# A nanobody interface with a bacterial SnoaL-like protein

The target is a bacterial SnoaL-like domain-containing protein: MIIDEVADRFFAAIESGDTDALLALYAPDAVIWHNEDGTEQTVEQNLRVLRWLTRTVADLEYRDVRRIVHDGGFVQQHLLTGTLPDGEDLAIPAGLFVDVADDHIVRINEYVDSAHLRPLLTTRRTNR

The starting binder is a 124-residue nanobody: QVQLVESGGGLVQPGGSLRLSCAASGFISYLGTINWVRQPPGKGLEWVSGIARIVDVTVYADSVEGRFTIIRDNDKKMVYLQMTSLKTEDTAVYYCAKDEGGGFGDDVDELDHEGQGTQVTVSS

Folding the sequences together gives this model.
Amino acid sequence: MIIDEVADRFFAAIESGDTDALLALYAPDAVIWHNEDGTEQTVEQNLRVLRWLTRTVADLEYRDVRRIVHDGGFVQQHLLTGTLPDGEDLAIPAGLFVDVADDHIVRINEYVDSAHLRPLLTTRRTNR
Amino acid sequence: QVQLVESGGGLVQPGGSLRLSCAASGFISYLGTINWVRQPPGKGLEWVSGIARIVDVTVYADSVEGRFTIIRDNDKKMVYLQMTSLKTEDTAVYYCAKDEGGGFGDDVDELDHEGQGTQVTVSS
């Protein structure tokens, strides 16, 4: 599998909410880092976040994709769009540095401005 | 690994006030939330309140809205639950719990809590 195909499968799995495919694409000891966290997620921690994201946002789509493939992985910028439960539009510009080894993602460094996340974080709370 | 340690419980009279503290060390996703849940005597866990990590979003269960306030202090890595106008129905063990998925108490069984909890008893 070429690196560009690994990338295509990864983002398509997020768009479709296919967590089994995501698990298969990660190396078991992969590390996911976001600039807002200051720490590193395990695969299990990251999949919990992605499952929540895909359940919450309808019609997730990676748009305006610009990707550069290199020998050790790829760099990508994109606009993640979708529809929040209240009908508002989500639009999150992001940049990623992704390391790939043996057809598996071994590291993601993702940069995002938290201001773009606010609509996602302020969307509904189901009271109980 | 996140460690969530609760404190501040006690015995108060109805109408009284109490402030619970949660020391939250370690990792919480930037999409994650910190929540208070409680277990009344002989009952299961119920969600009380939650606060987002990186923005000023707070949510409350209907039963406590207007009486309880959740507060975050990022510098001290603390989350508080300020309780006022306490009722006997508020008697419970209170737990601090994280949700790495960004939801506020959508499923109390998926919330991660590691502490022993702190007992709040409201009685005359």
């Amino acid at each position: 599998m070429i690196i560009d195909e690994v990338a295509d499968r990864f983002f398509a799995a997020i768009e479709s909410g296919d967590t089994d495919a995501l698990l298969a694409l990660y190396a078991p000891d992969a590390v996911i880092w976001h600039n807002e966290d200051g720490t590193e997620q395990t695969v299990e921690q990251n999949l919990r976040v992605l499952r929540w994201l895909t359940r919450t946002v309808a019609d997730l789509e990676y748009r305006d994709v610009r990707r550069i493939v290199h020998d050790g992985g790829f760099v990508q910028q994109h606009l993640l769009t979708g529809t929040l439960p209240d009908g508002e539009d989500l639009a999150i510009p992001a940049g990623l540095f992704v390391d790939v080894a043996d057809d598996h993602i071994v590291r993601i460094n993702e940069y995002v401005d938290s201001a773009h996340l606010r609509p996602l974080l302020t969307t509904r709370r189901t009271n109980r | 690994q996140v460690q969530l340690v609760e404190s501040g419980g006690g015995l108060v009279q109805p109408g009284g006030s109490l402030r619970l503290s949660c020391a939250a060390s370690g990792f919480i996703s930037y999409l994650g939330t910190i929540n208070w849940v409680r277990q009344p005597p002989g009952k299961g866990l119920e969600w009380v309140s939650g606060i987002a990590r990186i923005v000023d979003v707070t949510v409350y269960a209907d039963s406590v809205e207007g009486r309880f306030t959740i507060i975050r202090d990022n510098d001290k890595k603390m989350v508080y639950l300020q309780m006022t106008s306490l009722k006997t129905e508020d008697t419970a063990v209170y737990y601090c719990a994280k949700d790495e998925g960004g939801g506020f108490g959508d499923d109390v069984d998926e919330l991660d809590h590691e502490g022993q909890g702190t007992q709040v008893t409201v009685s005359s």

Numbering runs sequentially along each chain rather than by an antibody scheme. The target site includes an acidic loop at Glu36 and Asp37, a helix bearing Gln45, Arg48 and Trp52, and a stretch rich in leucine and arginine from Ser114 to Arg125. The nanobody meets it with its three binding loops, CDR1, CDR2 and CDR3.

All structures and outcomes here are computed, so statements about binding describe predicted interface quality and rest on no experiment. Each variant is made from and compared with the working design, the best so far. Mutations are always in the binder.

## CDR3 and the CDR1 edge

The first variant combines Gly101 to Leu with Gly105 to Thr. Gly101 makes a backbone hydrogen bond to target Trp52, while Gly105 has no stable partner. Predicted binding is stronger, and both mutations are kept. Both new side chains lie against target Arg125, suggesting that they supply packing surface that glycine lacks, although their contributions cannot be separated.

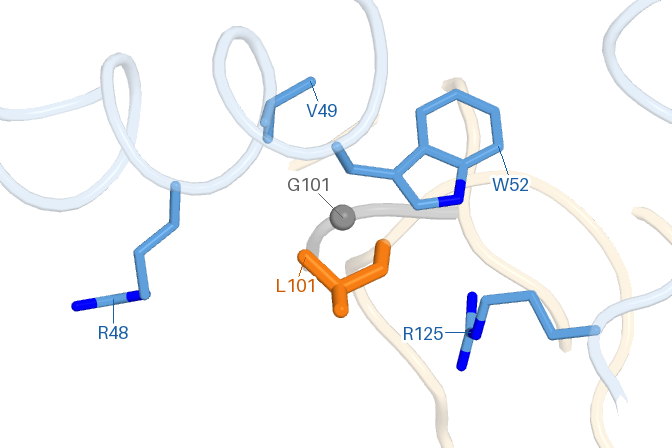
Gly101 to Leu, with the old residue in gray, the new one in orange, and target Arg48, Val49, Trp52 and Arg125 in blue. Throughout, dashed lines are the polar contacts of just the one model drawn; a bond that most other predictions lack is treated as absent in the text.

Phe27 to Thr is paired with Leu101 to Glu. The Phe27 backbone hydrogen-bonds to target Thr39, and Leu101 rests on target Arg125. Predicted affinity is essentially unchanged, so the working design stands. Glu101 contacts target Trp52 and forms salt bridges with target Arg55 and Arg125, while Thr27 touches Thr39. Binder Ile28 loses its contacts, however, which may offset the new charge pairing.

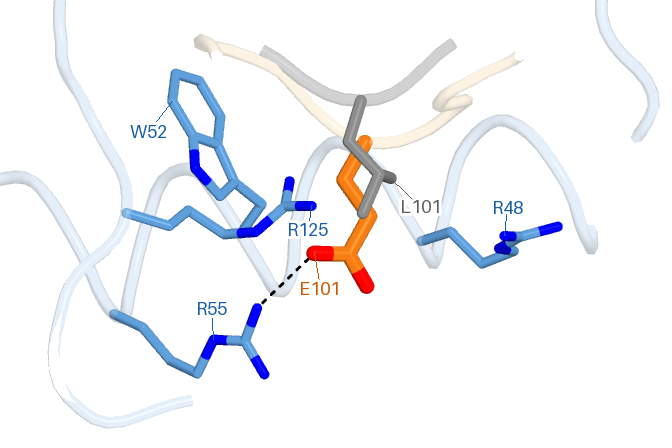
Leu101 to Glu, with target Arg48, Trp52, Arg55 and Arg125.

Next come Ile28 to Leu and Gly102 to Ile. Ile28 lies against target Gln45 and hydrogen-bonds through its backbone to target Gln41; the Gly102 backbone bonds to target Arg125. The variant is predicted to bind more weakly and is discarded. No reliable bound structure emerges. A side chain at 102 may crowd the loop, but the change at 28 could also be responsible.

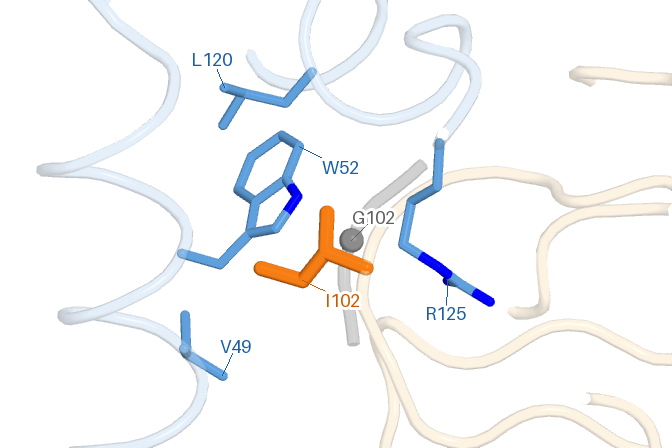
Gly102 to Ile, with target Val49, Trp52, Leu120 and Arg125.

Gly102 to Arg and Glu110 to Asp both alter partners of target Arg125, which Gly102 holds by its backbone and Glu110 by a salt bridge. Predicted affinity falls, and neither is kept. The binder cannot be placed with confidence. Plausibly, an arginine at 102 brings unwelcome bulk and like charge, or the shorter acid at 110 reaches less well.

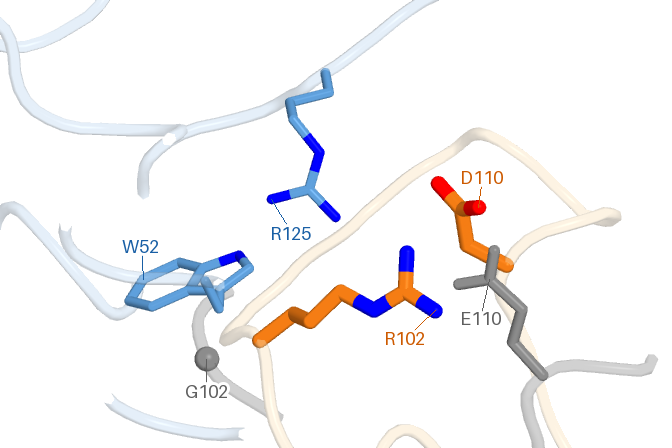
Gly102 to Arg and Glu110 to Asp, with target Trp52 and Arg125.

## CDR2 and the base of CDR3

Val55 to Glu replaces a side chain that sits against target Ser114 and Leu121. Predicted affinity rises, and the mutation joins the working design. Glu55 preserves that packing, hydrogen-bonds to Ser114 and lies along target Arg118 in a salt bridge. Glutamate probably suits this helix because its methylene groups can still pack while its carboxylate reaches polar partners.

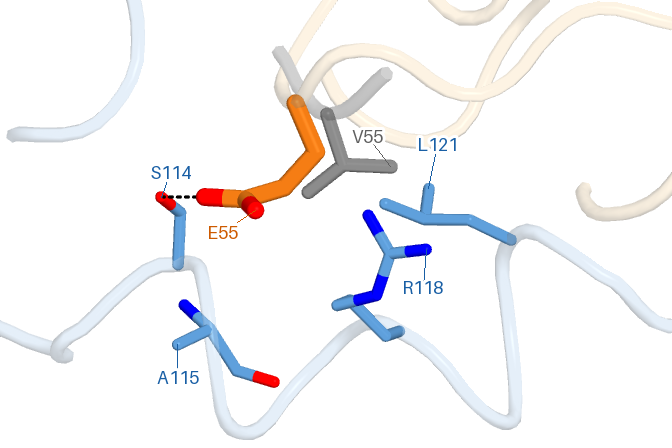
Val55 to Glu, with target Ser114, Ala115, Arg118 and Leu121.

Asp56 to Ser accompanies Glu100 to Thr. Asp56 only grazes target Arg118, as Glu100 does target Arg48 and Val49. Predicted binding is much weaker, and the pair is dropped. There is no dependable model of the complex to explain this, though removing negative charge near arginines may cost longer-range attraction.

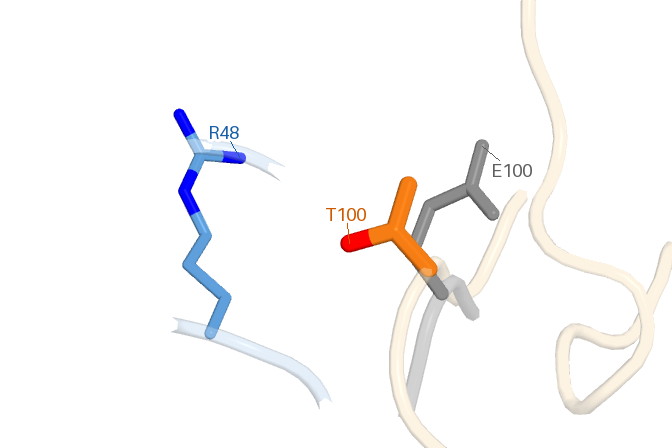
Glu100 to Thr, with target Arg48.

Another variant joins Asp99 to Gly with Gly103 to Gln. Asp99 forms a salt bridge with target Arg125, and Gly103 brushes target Trp52, Leu120, Leu121, Thr123 and Arg125. Predicted affinity decreases sharply, leaving the working design in place. Neither new residue keeps a stable contact. Binder Phe104 loses its backbone bond to target Thr123, and binder Thr105 leaves Arg125, suggesting a disturbed loop as well as a lost charge pair.

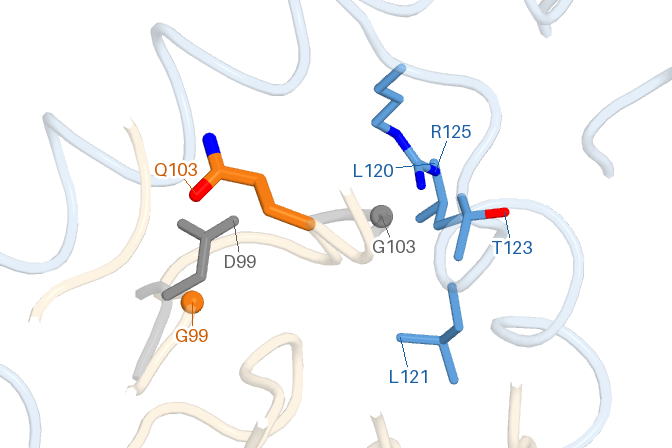
Gly103 to Gln and Asp99 to Gly, with target Leu120, Leu121, Thr123 and Arg125.

## Packing contacts across the loops

Ile28 to Thr and Thr105 to Ser shrink side chains that touch target Gln45 and Arg125, respectively. Predicted affinity stays about level, and the variant is not adopted. Both contacts persist, as does the backbone bond to target Gln41, and the binder's Gly103 backbone gains a bond to Arg125. Smaller polar residues appear adequate here.

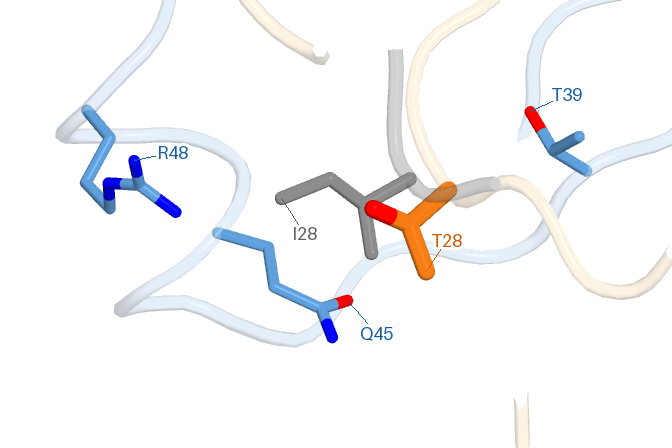
Ile28 to Thr, with target Thr39, Gln45 and Arg48.

Val57 to Ala comes with Asp99 to Phe. Val57 rests on target Thr122, and Asp99 pairs with target Arg125. Predicted affinity is lower, so both are set aside. Ala57 only skims the target, Phe99 finds no lasting partner, and binder Glu55 loses its salt bridge to target Arg118. Lost packing and lost charge pairing may both contribute.

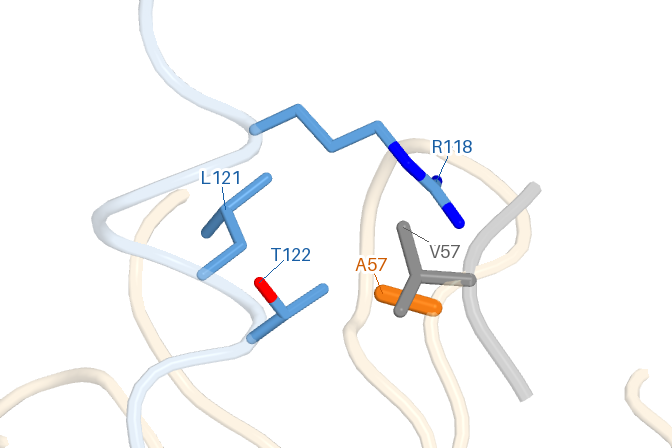
Val57 to Ala, with target Arg118, Leu121 and Thr122.

Ile54 to Tyr changes a residue in contact with target Glu36 and Leu121. This variant is predicted to bind far more weakly and is not retained. Its bound arrangement is uncertain, but a long, rigid aromatic side chain may not fit where isoleucine does.

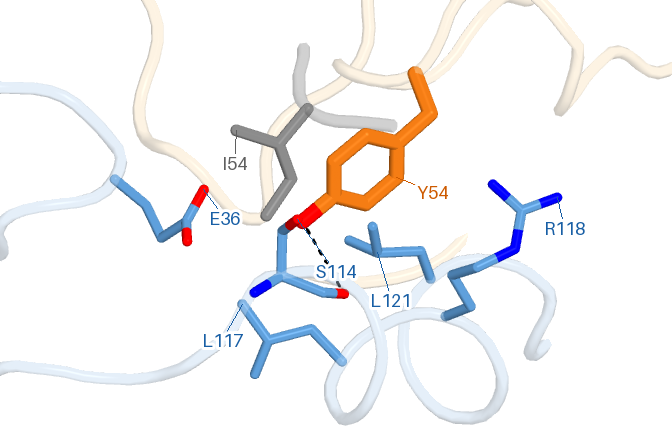
Ile54 to Tyr, with target Glu36, Ser114, Leu117, Arg118 and Leu121.

Tyr30 to Asn replaces a ring that spans target His34, Glu36, Asp37 and Leu117. Predicted binding is weaker, and tyrosine stays. Of those partners Asn30 retains only Glu36, so the small amide probably covers too little surface, even though binder Leu31 gains contact with target Trp52.

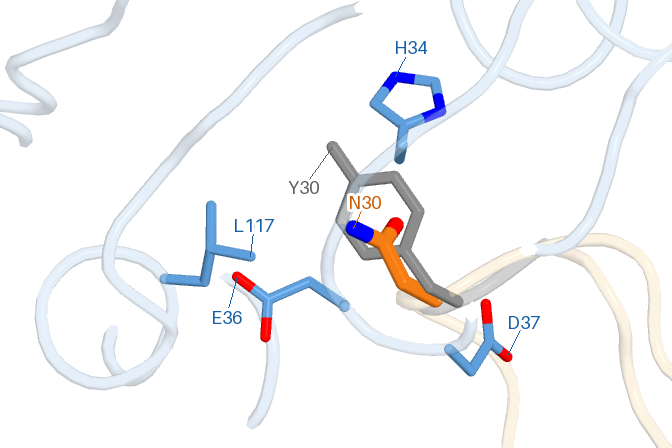
Tyr30 to Asn, with target His34, Glu36, Asp37 and Leu117.

Ile28 to Thr returns, now with Ala52 to Ser. Ile28 contacts target Gln41 and Gln45, while Ala52 scarcely reaches target Leu121. Predicted affinity increases, and both are carried forward. Thr28 keeps the same contacts, Ser52 has no stable partner, and binder Glu55 gains a backbone hydrogen bond to target Arg118. A subtle adjustment of CDR2 is possible, but neither mutation is tested alone.

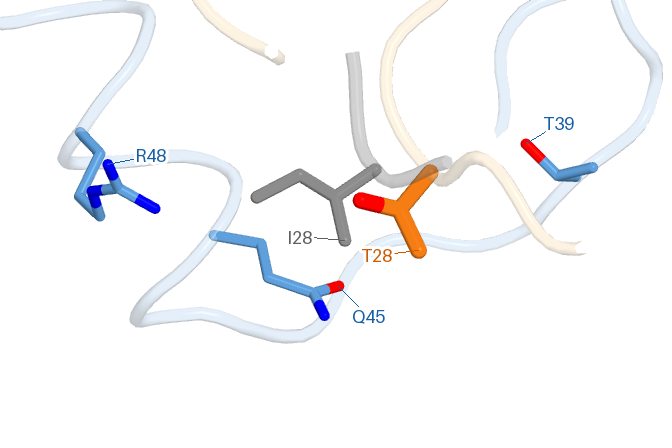
Ile28 to Thr, with target Thr39, Gln45 and Arg48.

## CDR1 and the arginine-facing surface

Thr33 to Ser is combined with Asp106 to Glu. Thr33 makes no consistent contact, and Asp106 forms a salt bridge with target Arg124. The variant is predicted to bind more tightly and becomes the working design. Ser33 likewise lacks a partner, Glu106 keeps the bridge, and binder Gly103 gains a backbone-to-backbone hydrogen bond with target Leu120. The longer acid may let CDR3 settle better, though Ser33 could also contribute.

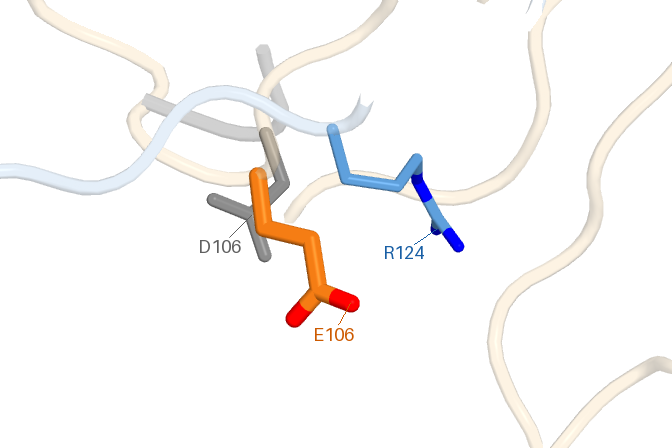
Asp106 to Glu, with target Arg124.

Tyr30 to His and Thr105 to Asp follow. Tyr30 covers target His34, Glu36, Asp37 and Leu117, and Thr105 lies against target Arg125. Predicted affinity falls steeply, and neither is kept. His30 loses Leu117, and binder Leu31 loses target Leu120. Asp105 gains a salt bridge to Arg125 as binder Glu110 loses its own, so the variant seems to swap charge partners while giving up hydrophobic packing.

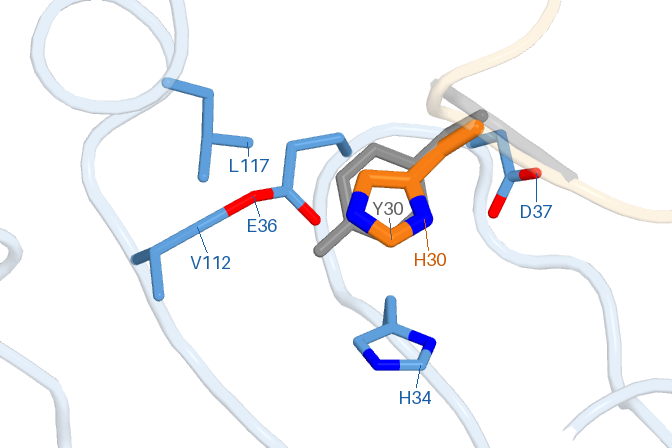
Tyr30 to His, with target His34, Glu36, Asp37, Val112 and Leu117.

Glu100 to Val alters a residue in only marginal contact with target Arg48 and Val49. Predicted affinity is much lower, and glutamate remains. No trustworthy complex is obtained, and the original contacts do not explain so large an effect. Together with the earlier threonine variant, the result suggests that the loop needs this charge or tolerates a β-branched residue poorly here.

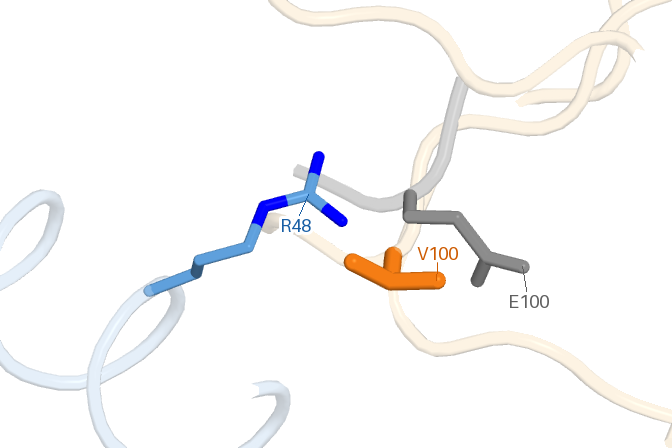
Glu100 to Val, with target Arg48.

## What the target favors

The best design carries Ile28 to Thr, Thr33 to Ser, Ala52 to Ser, Val55 to Glu, Gly101 to Leu, Gly105 to Thr and Asp106 to Glu. Its interface is modelled with confidence, and its predicted binding is far stronger than that of the starting nanobody.

Its sequence is: QVQLVESGGGLVQPGGSLRLSCAASGFTSYLGSINWVRQPPGKGLEWVSGISRIEDVTVYADSVEGRFTIIRDNDKKMVYLQMTSLKTEDTAVYYCAKDELGGFTEDVDELDHEGQGTQVTVSS

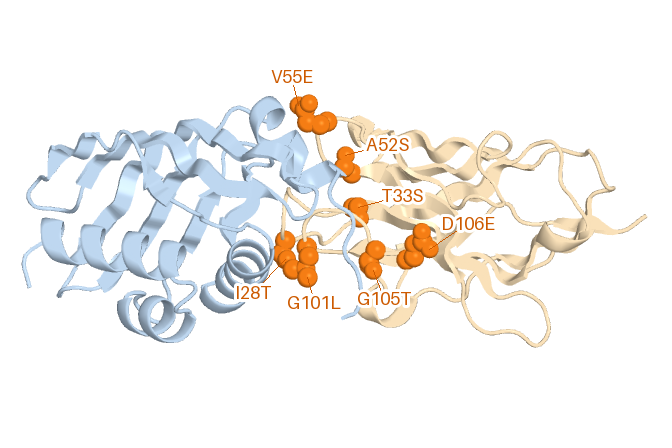
The final complex, with the target in pale blue, the binder in pale orange, and side chains that differ from the start as orange spheres.

The predictions favor acids facing the target's arginines: binder Glu55 against Arg118, Glu106 against Arg124, and Asp99 and Glu110 against Arg125. Binder Arg53 supplies the reverse pairing with target Asp37. In CDR3, they favor Leu101 and a small hydroxyl-bearing residue at 105 for packing against target Arg125, with glycines at 102 and 103, where the backbone itself bonds to the target.

Elsewhere, the preferred binder has a broad aromatic Tyr30 reaching from the target's acidic loop to Leu117, and aliphatic residues at 31, 54 and 57 against target Leu120, Leu121 and Thr122, respectively. Position 28 accepts isoleucine or threonine.

Single mutations argue against tyrosine at 54, asparagine at 30 and valine at 100. Paired mutations caution, less specifically, against bulky residues at 102 or 103 and against removing Asp99. An added salt bridge need not improve predicted binding when existing contacts are lost along the way.